The target is the PhnB protein from Alphaproteobacteria.

Target sequence: MHIHTYLNFNGRADEAIEFYKRALGATVVRLMRYKDNPQSGMGQPVADPDKVMHAELRIGETTLLASDGGCREVSGFEGVSLSLFVSDDIEAGRVFAALAEGGQVQMPLTPTFFSSGFGMLTDRLGISWMVMTQCGSGAR

Starting binder sequence: GEELEEFEEELEEAEEEFEELAAAAETAEELEEAEFEMLARAMEVFQEARRFRRRNRGTADAREADRQLRRFMRAFERIMREVNRRLRNQ

The two are predicted to dock like this:
Amino acid sequence: MHIHTYLNFNGRADEAIEFYKRALGATVVRLMRYKDNPQSGMGQPVADPDKVMHAELRIGETTLLASDGGCREVSGFEGVSLSLFVSDDIEAGRVFAALAEGGQVQMPLTPTFFSSGFGMLTDRLGISWMVMTQCGSGAR
Amino acid sequence: GEELEEFEEELEEAEEEFEELAAAAETAEELEEAEFEMLARAMEVFQEARRFRRRNRGTADAREADRQLRRFMRAFERIMREVNRRLRNQ
């Protein structure tokens, strides 16, 4: 049984994909655009044919699903955070700085009782992140 | 404006709460609880700041709120580091 996060980037999915490739080493497993489906847009509000209808990213051991969605509703990532566990403080520092580029740091990486490096940020795509050094294997 | 003043008051209240939590904590368990309580309150502040920025984008009030938020984040980091330092010395 698995959970995969699905994010609607509302027209910015290509930007998000390139950003996460650089910041997190994401690999693109699948990418489908509206133009790849000749039935898309028939009798419906037309999405930009070049926008992302469905994407699958692999980030470490997890899958992130993304699209631009055909809906223009108010979208937000409020009340949700993605928790990124990294193996050591050096890697935590690298990914935190990369994710923070163009975004806003809320808490810089700081020691807490549960992690040698815990930080919070909102990235330039509006995703809230908690980045923390994984202590489980080292704490033993 | 008035919305900005309310936001600034909330930042001050949260910072005072952090100082009180840190001052009241004496045992290792109390220090750990203080870290969690400060993190929970800070996350609430960050969500409110995000909503304020969205409502006031491009204004002088948004820029001032951002400056006040940065000051708050420095105080939050300072107090969190002090609590953690005390915890490590338990």

All structures and binding effects described here are inferred by computation, and none has been measured.

## Trial 1: M73F

The binder mutation M73F is predicted to be harmful. In the starting design, M73 on helix 3 rests against target Q106. With phenylalanine there, no reliable binding pose emerges. A rigid ring may fit this spot less easily than a flexible methionine, and the starting design is kept.

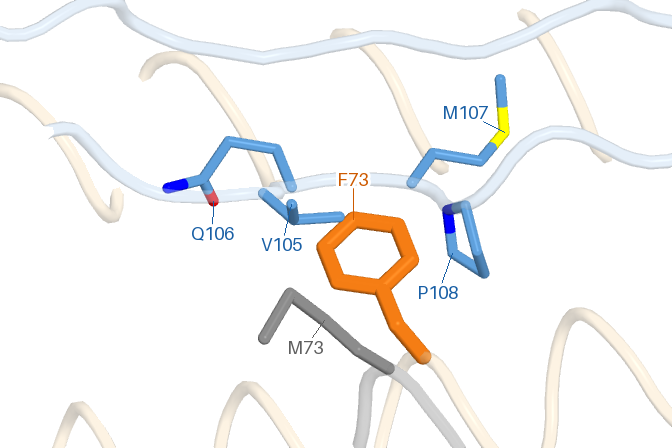
M73F beside target V105, Q106, M107 and P108, with the old side chain in gray, the new one in orange and target residues in blue. In every panel, a dashed line is a polar contact in that particular model; the text follows the consensus of the predictions, so the two can differ.

## Trial 2: L39I, F46D and R53P

Together, L39I, F46D and R53P on helix 2 are computed to be strongly unfavorable. Originally, L39 meets target M107, F114 and F118, F46 meets target Q106 and M120, and R53 hydrogen bonds to target Q104. The variant's placement is uncertain. A charge beside methionine, a helix-breaking proline and altered branching are all plausible causes, but their effects cannot be separated.

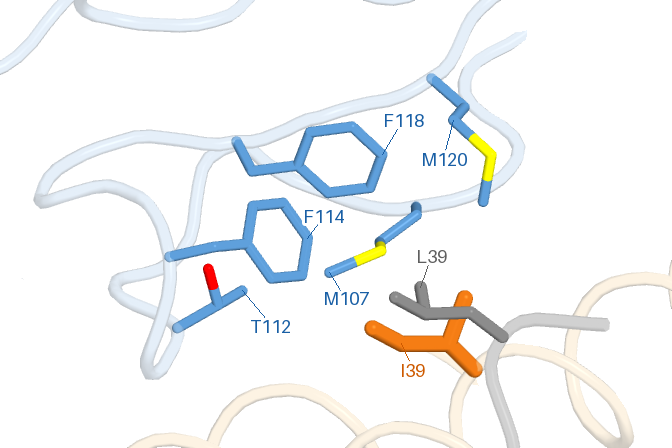
L39I among target M107, T112, F114, F118 and M120.

## Trial 3: L39Y

With L39Y alone, the binder is predicted to bind far worse. Leucine sits against the hydrophobic cluster of target M107, F114 and F118, whereas the tyrosine variant cannot be placed reliably. The site probably has little room for a larger ring with a polar tip.

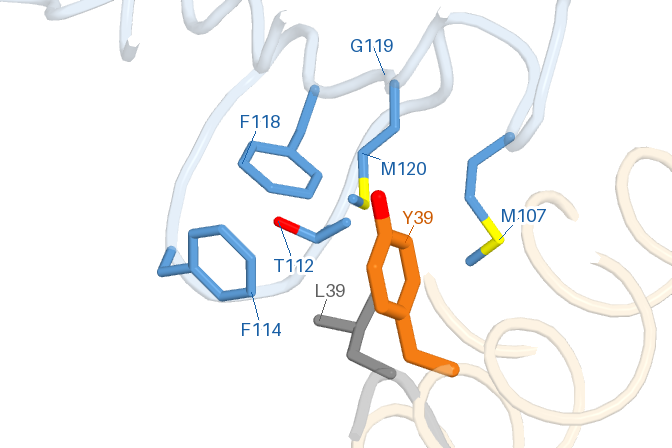
L39Y with target M107, F114, F118 and their neighbors.

## Trial 4: E32D

E32D is predicted to be very harmful. Binder E32, on helix 2, lies against target F113, and the variant has no dependable pose. Aspartate keeps the charge but is one methylene shorter and less suited to a helix, so reach or helix stability may matter here.

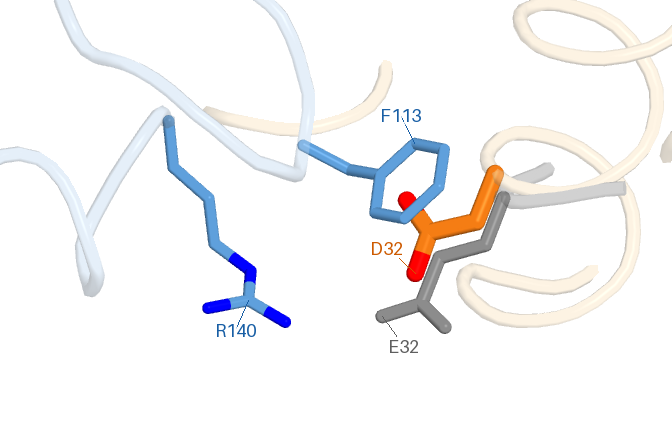
E32D near target F113 and R140.

## Trial 5: F76P

The mutation F76P is computed to be highly unfavorable. Binder F76 makes a nonpolar contact with target M107, and with proline the bound arrangement becomes uncertain. Proline removes both the ring and a backbone hydrogen bond donor, so it may distort helix 3 as well as give up the contact.

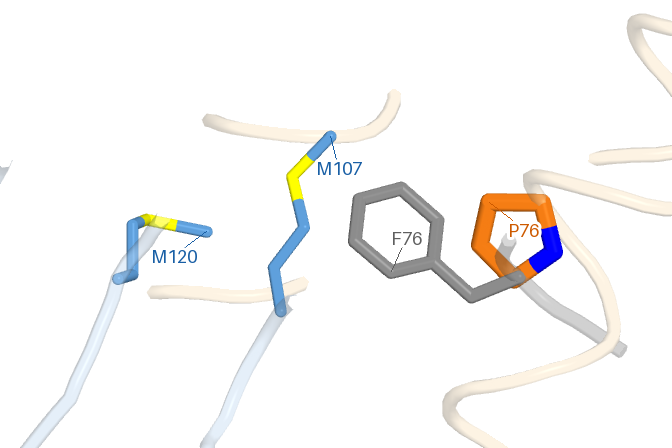
F76P near target M107 and M120, with the variant overlaid on the earlier design's pose.

## Trial 6: F36I, M43L and R88Y

Combining F36I, M43L and R88Y is predicted to be harmless, with no clear gain. On helix 2, I36 keeps target F113 but loses F114, while L43 keeps target M120 and adds M130. On helix 3, R88 only grazes target P111, whereas Y88 lies against target R140. Binder F76 also reaches target M120. These changes may offset one another or may each matter little, and the starting design remains the best design so far.

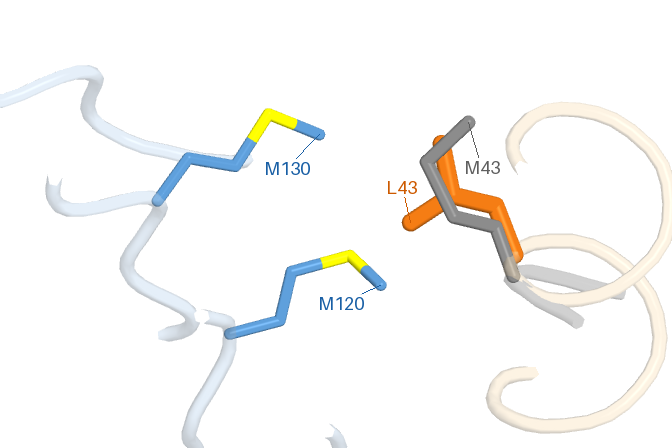
M43L beside target M120 and M130.

## Trial 7: E77N

E77N is computed to be about neutral. On helix 3, E77 touches target P108, while the shorter asparagine touches target M107 and hydrogen bonds to the backbone of target Q106. Elsewhere, binder R50 gains a hydrogen bond to the backbone of target F77, but binder E35 and R53 lose theirs to target F113 and Q104. The exchange appears roughly even, and the mutation is not kept.

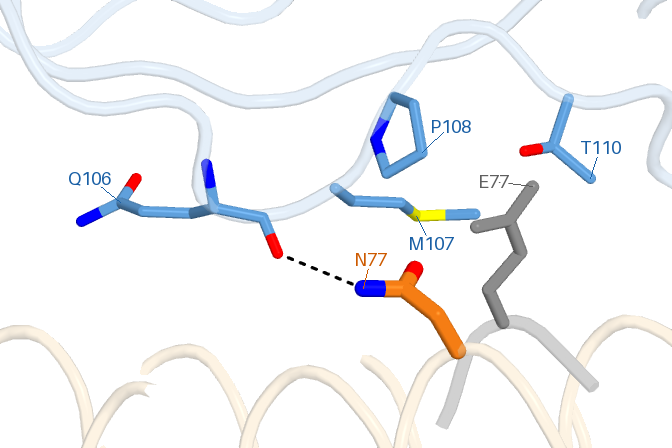
E77N with target Q106, M107, P108 and T110.

## Trial 8: E35K

The charge reversal E35K is predicted to be severely harmful. Binder E35, on helix 2, lies along target T112 and F113 and hydrogen bonds to the F113 backbone. No trustworthy pose is found for the variant. Lysine's side chain cannot accept a hydrogen bond as glutamate's does, which may account for the loss.

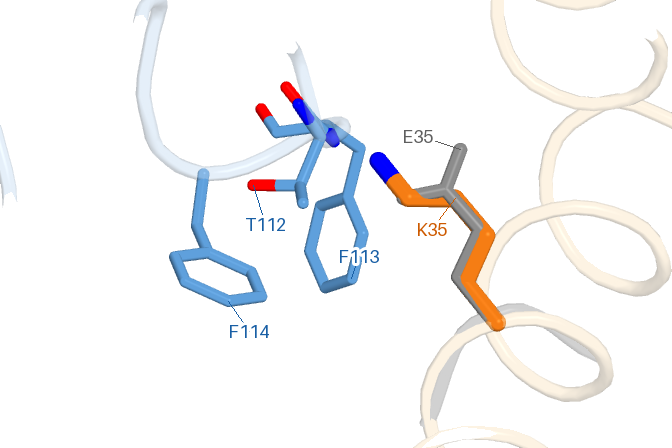
E35K near target T112, F113 and F114, with the variant overlaid on the earlier design's pose.

## Trial 9: F46L

A binder carrying F46L is predicted to bind about as well as the starting design. Phenylalanine spans target Q106 and M120, while leucine retains only Q106. Other contacts shift, with binder M73 moving from target Q106 to M107. An aromatic ring therefore seems dispensable at position 46, although the mutation is not carried forward.

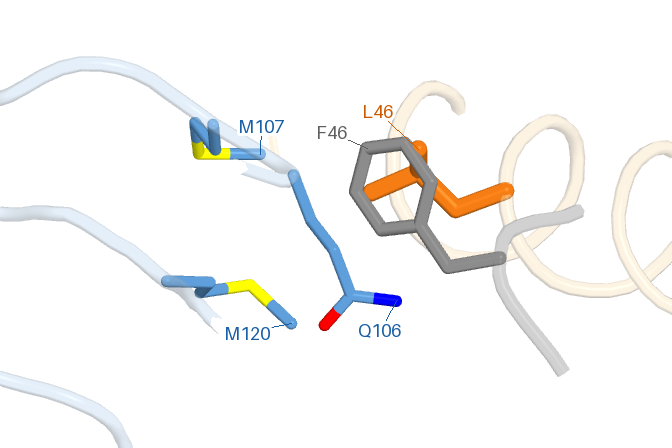
F46L beside target Q106, M107 and M120.

## Trial 10: R51M

R51M is computed to be unfavorable. Binder R51, on helix 2, only brushes target E78, and the variant's pose is uncertain, so direct contacts do not explain the result. Losing a positive charge near that glutamate is one possible cause.

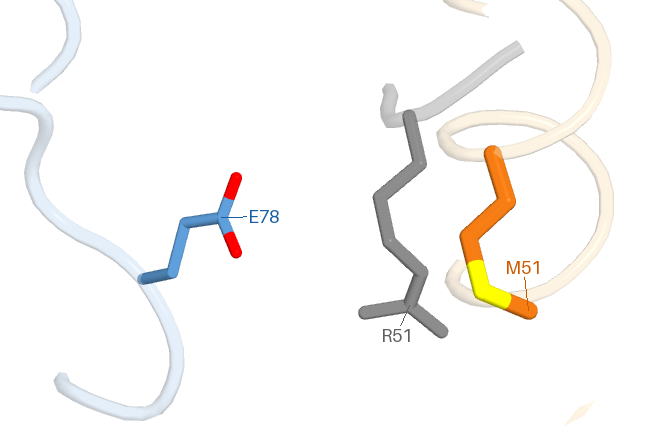
R51M near target E78.

## Trial 11: F46M, R50L and R81K

With F46M, R50L and R81K, the design is predicted to bind much worse. Beforehand, binder F46 meets target Q106 and M120, binder R81 meets target T110, and binder R50 hydrogen bonds to target S128 and the G126 backbone. The variant cannot be positioned with confidence. Leucine's inability to make those hydrogen bonds is a likely contributor, though it is not tested alone.

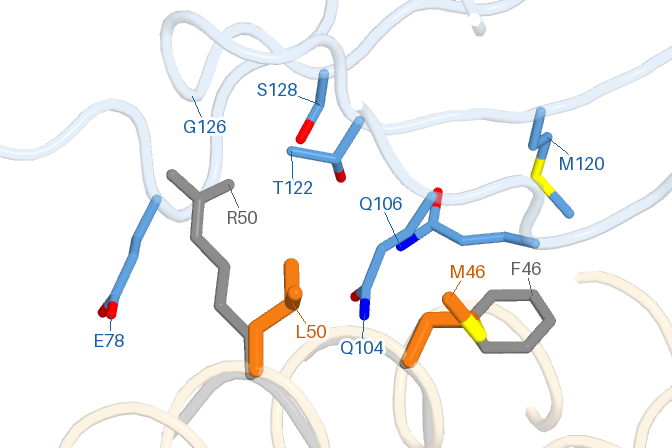
R50L and F46M near target Q106, M120, G126 and S128, with the variant overlaid on the earlier design's pose.

## Trial 12: F36S

F36S is predicted to be helpful. The binder's phenylalanine lies against target F113 and F114, whereas serine only skims F113. Target M120 gains binder F76 but loses binder M43, and binder N84 loses its hydrogen bond to the backbone of target F113.

These contacts do not readily explain the gain, but they suggest that a large side chain is unnecessary at position 36. The F36S variant becomes the best design so far.

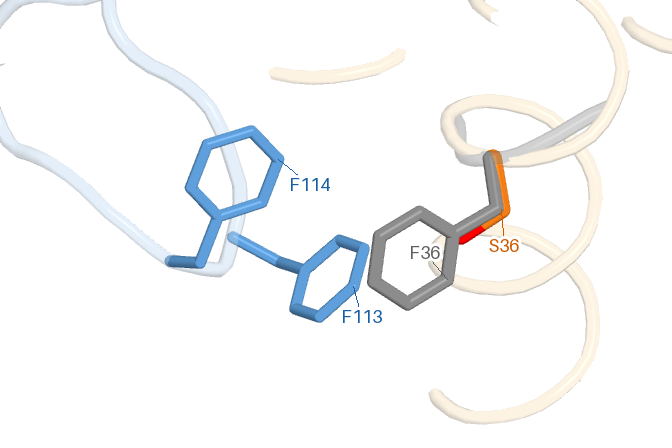
F36S beside target F113 and F114.

## Trial 13: F46I, R50K and E77Q

Adding F46I, R50K and E77Q is computed to be favorable. Binder I46 preserves the contacts with target Q106 and M120. Binder K50 gives up arginine's packing but keeps the hydrogen bonds to target S128 and the G126 backbone, and it also bonds to the backbone of target F77. Lysine's flexible, charged tip is well suited to such backbone carbonyls. On helix 3, Q77 stays against target P108 and gains a hydrogen bond to target T110.

Nearby, binder Q47 now engages target G79 and S128, while binder M80 loses target M107 and binder R81 loses target T110. No single mutation can take the credit, and all three are carried forward.

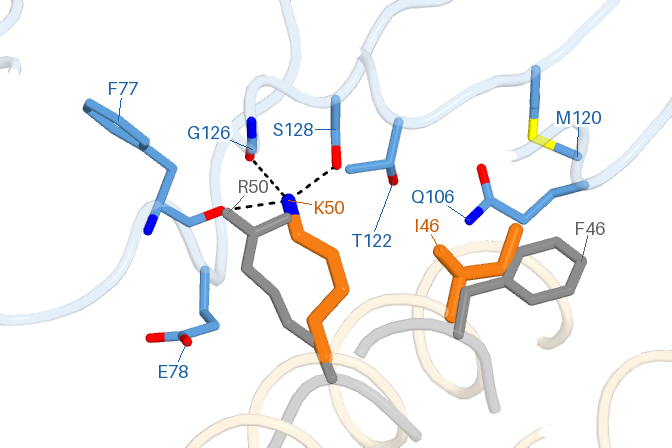
R50K and F46I with target F77, Q106, M120, G126 and S128.

## Trial 14: M80L

With M80L, the design is predicted to bind better. In the best design so far, M80 on helix 3 makes only glancing contact with target T112. Leucine settles against target M107, and binder R81 regains target T110, although binder M43 loses target M120. The compact, branched side chain probably fits the nonpolar surface of M107 more snugly. M80L is kept.

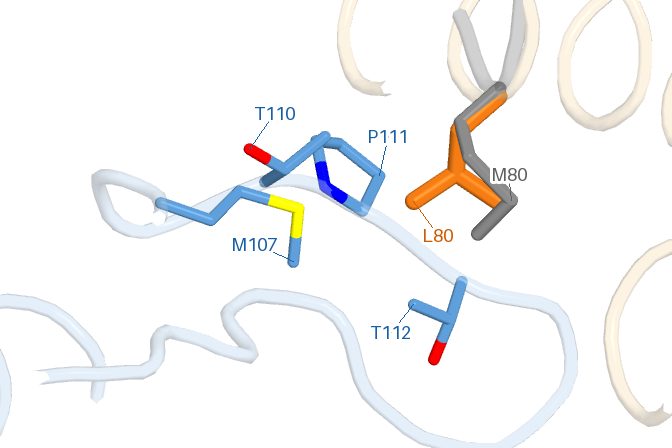
M80L among target M107, T110, P111 and T112.

## Trial 15: E35R, R53M and L87F

The set E35R, R53M and L87F is predicted to be harmful. Binder R35 lies against target F113 and F114 but lacks glutamate's hydrogen bond to the F113 backbone. Binder M53 loses the bond to target Q104 and finds no lasting partner. On helix 3, L87 touches target F113, whereas F87 only grazes target R140.

Target F113 also loses binder E32 while gaining binder L31 and M38. This rearrangement may be costly, in line with E35K, but the mutations are not separated here. None is kept.

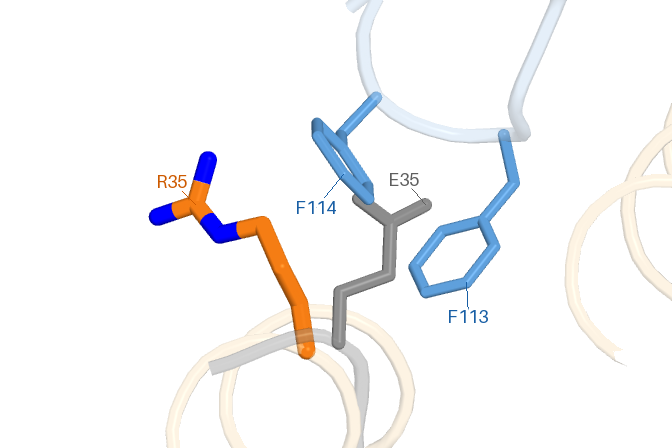
E35R beside target F113 and F114, with the old binder overlaid on the new pose.

## Trial 16: L39V, I46M and K50Q

L39V, I46M and K50Q together are computed to be very unfavorable. In the best design so far, L39 meets target F114 and F118, I46 meets target Q106 and M120, and K50 hydrogen bonds to target F77, G126 and S128. The variant has no reliable placement and is set aside. Valine may fall short of the aromatic rings, and neutral glutamine may replace lysine poorly, but any of the three could contribute.

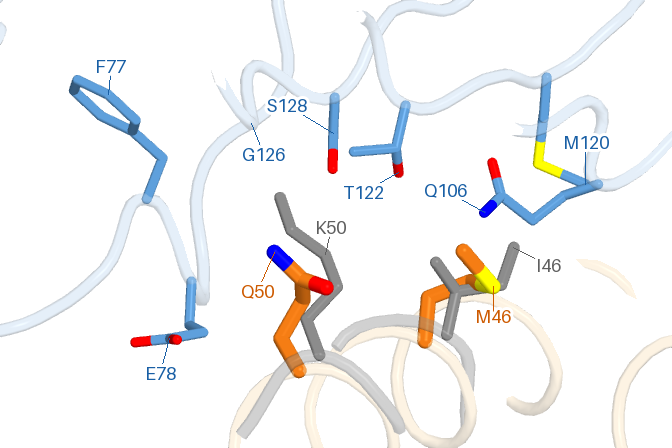
K50Q and I46M near target F77, Q106, M120, G126 and S128, with the variant overlaid on the earlier design's pose.

## Trial 17: M43I, Q47H and L87Y

The combination of M43I, Q47H and L87Y is predicted to be helpful. Binder position 43 switches from target M130 to M120. Like the glutamine it replaces on helix 2, H47 touches target E78 and G79 and hydrogen bonds to the G79 backbone. It also reaches target V80 and trades a hydrogen bond with target S128 for one with S81. Histidine offers both a flat surface and polar nitrogens, which may suit this loop.

Binder Y87 keeps the contact with target F113, and binder N84 recovers its bond to that residue's backbone. The gain belongs to the group, and all three mutations are carried forward.

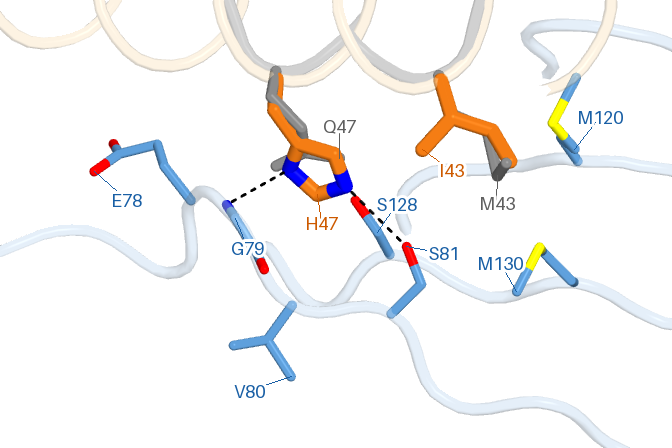
Q47H and M43I with target E78, G79, V80, S81, M120, S128 and M130.

## Trial 18: R53Q

R53Q is predicted to be harmless, leaving binding about the same. Binder R53 hydrogen bonds to target Q104, while glutamine makes no persistent contact. Binder D66 now bonds to Q104 and binder R70 leans against it, which may compensate. The best design so far retains R53.

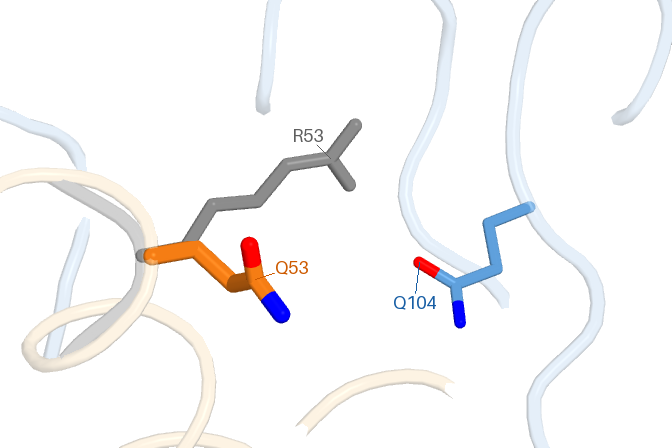
R53Q near target Q104.

## Trial 19: E35K, R51S and N84G

A design with E35K, R51S and N84G is predicted to bind far worse. Binder E35 and N84 each hydrogen bond to the backbone of target F113, and neither replacement does. K35 still lies against target F113 and F114, but G84 loses target T112 and scarcely reaches F113. Binder S51 keeps only a trace of arginine's contact with target E78.

The lost backbone bonds are a plausible cause, and glycine may also loosen helix 3. Of these mutations, only E35K has been tried alone, with a similarly large predicted loss. None is kept.

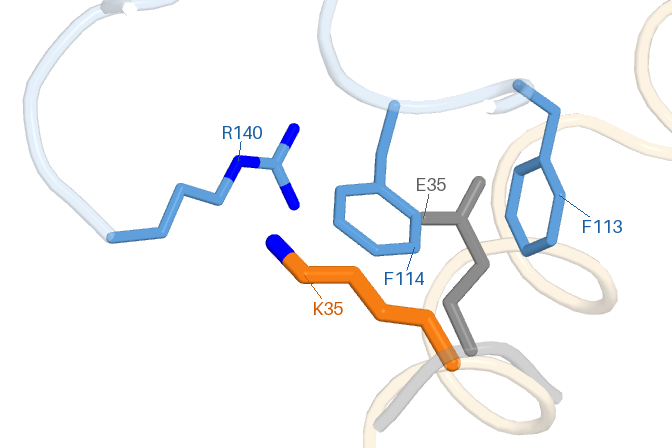
E35K near target F113, F114 and R140, with the old binder overlaid on the new pose.

## What this target wants from a binder

The best design overall comes from trial 17 and carries F36S, M43I, F46I, Q47H, R50K, E77Q, M80L and L87Y. It is predicted to bind far better than the starting design, and its interface is modelled with confidence.

Final binder sequence: GEELEEFEEELEEAEEEFEELAAAAETAEELEEAESEMLARAIEVIHEAKRFRRRNRGTADAREADRQLRRFMRAFQRILREVNRRYRNQ

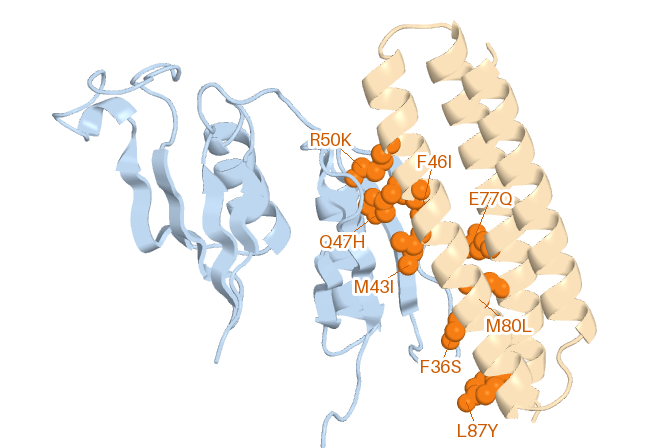
The whole final complex, with the target in pale blue, the binder in pale orange and side chains that differ from the start as orange spheres.

The predictions favor a nonpolar center on binder helices 2 and 3, built mostly from medium-sized side chains. Binder L39 meets target F114 and F118, binder I43 and I46 meet target M120, and binder F76 and L80 meet target M107. Greater bulk is not automatically rewarded: serine is preferred to phenylalanine at binder position 36, as is methionine at 73.

Around this center, the predictions favor polar side chains that hydrogen bond to the target, often to its backbone. Binder E35 and N84 bond to the backbone of target F113, with binder E32 and Y87 resting against the same residue. Binder H47 bonds to target G79 and S81, binder K50 to target F77, G126 and S128, and binder Q77 to target T110. Positive charge appears to suit target E78, which touches binder R51 and forms a salt bridge with binder R54, while binder R53 seems replaceable by glutamine.

In the binder, the predictions argue against a positive charge at 35, a shorter acid at 32, tyrosine at 39, methionine at 51 and proline within the contacting helices. Uncharged residues at 50 and glycine at 84 also look risky, although that evidence comes only from combined mutations.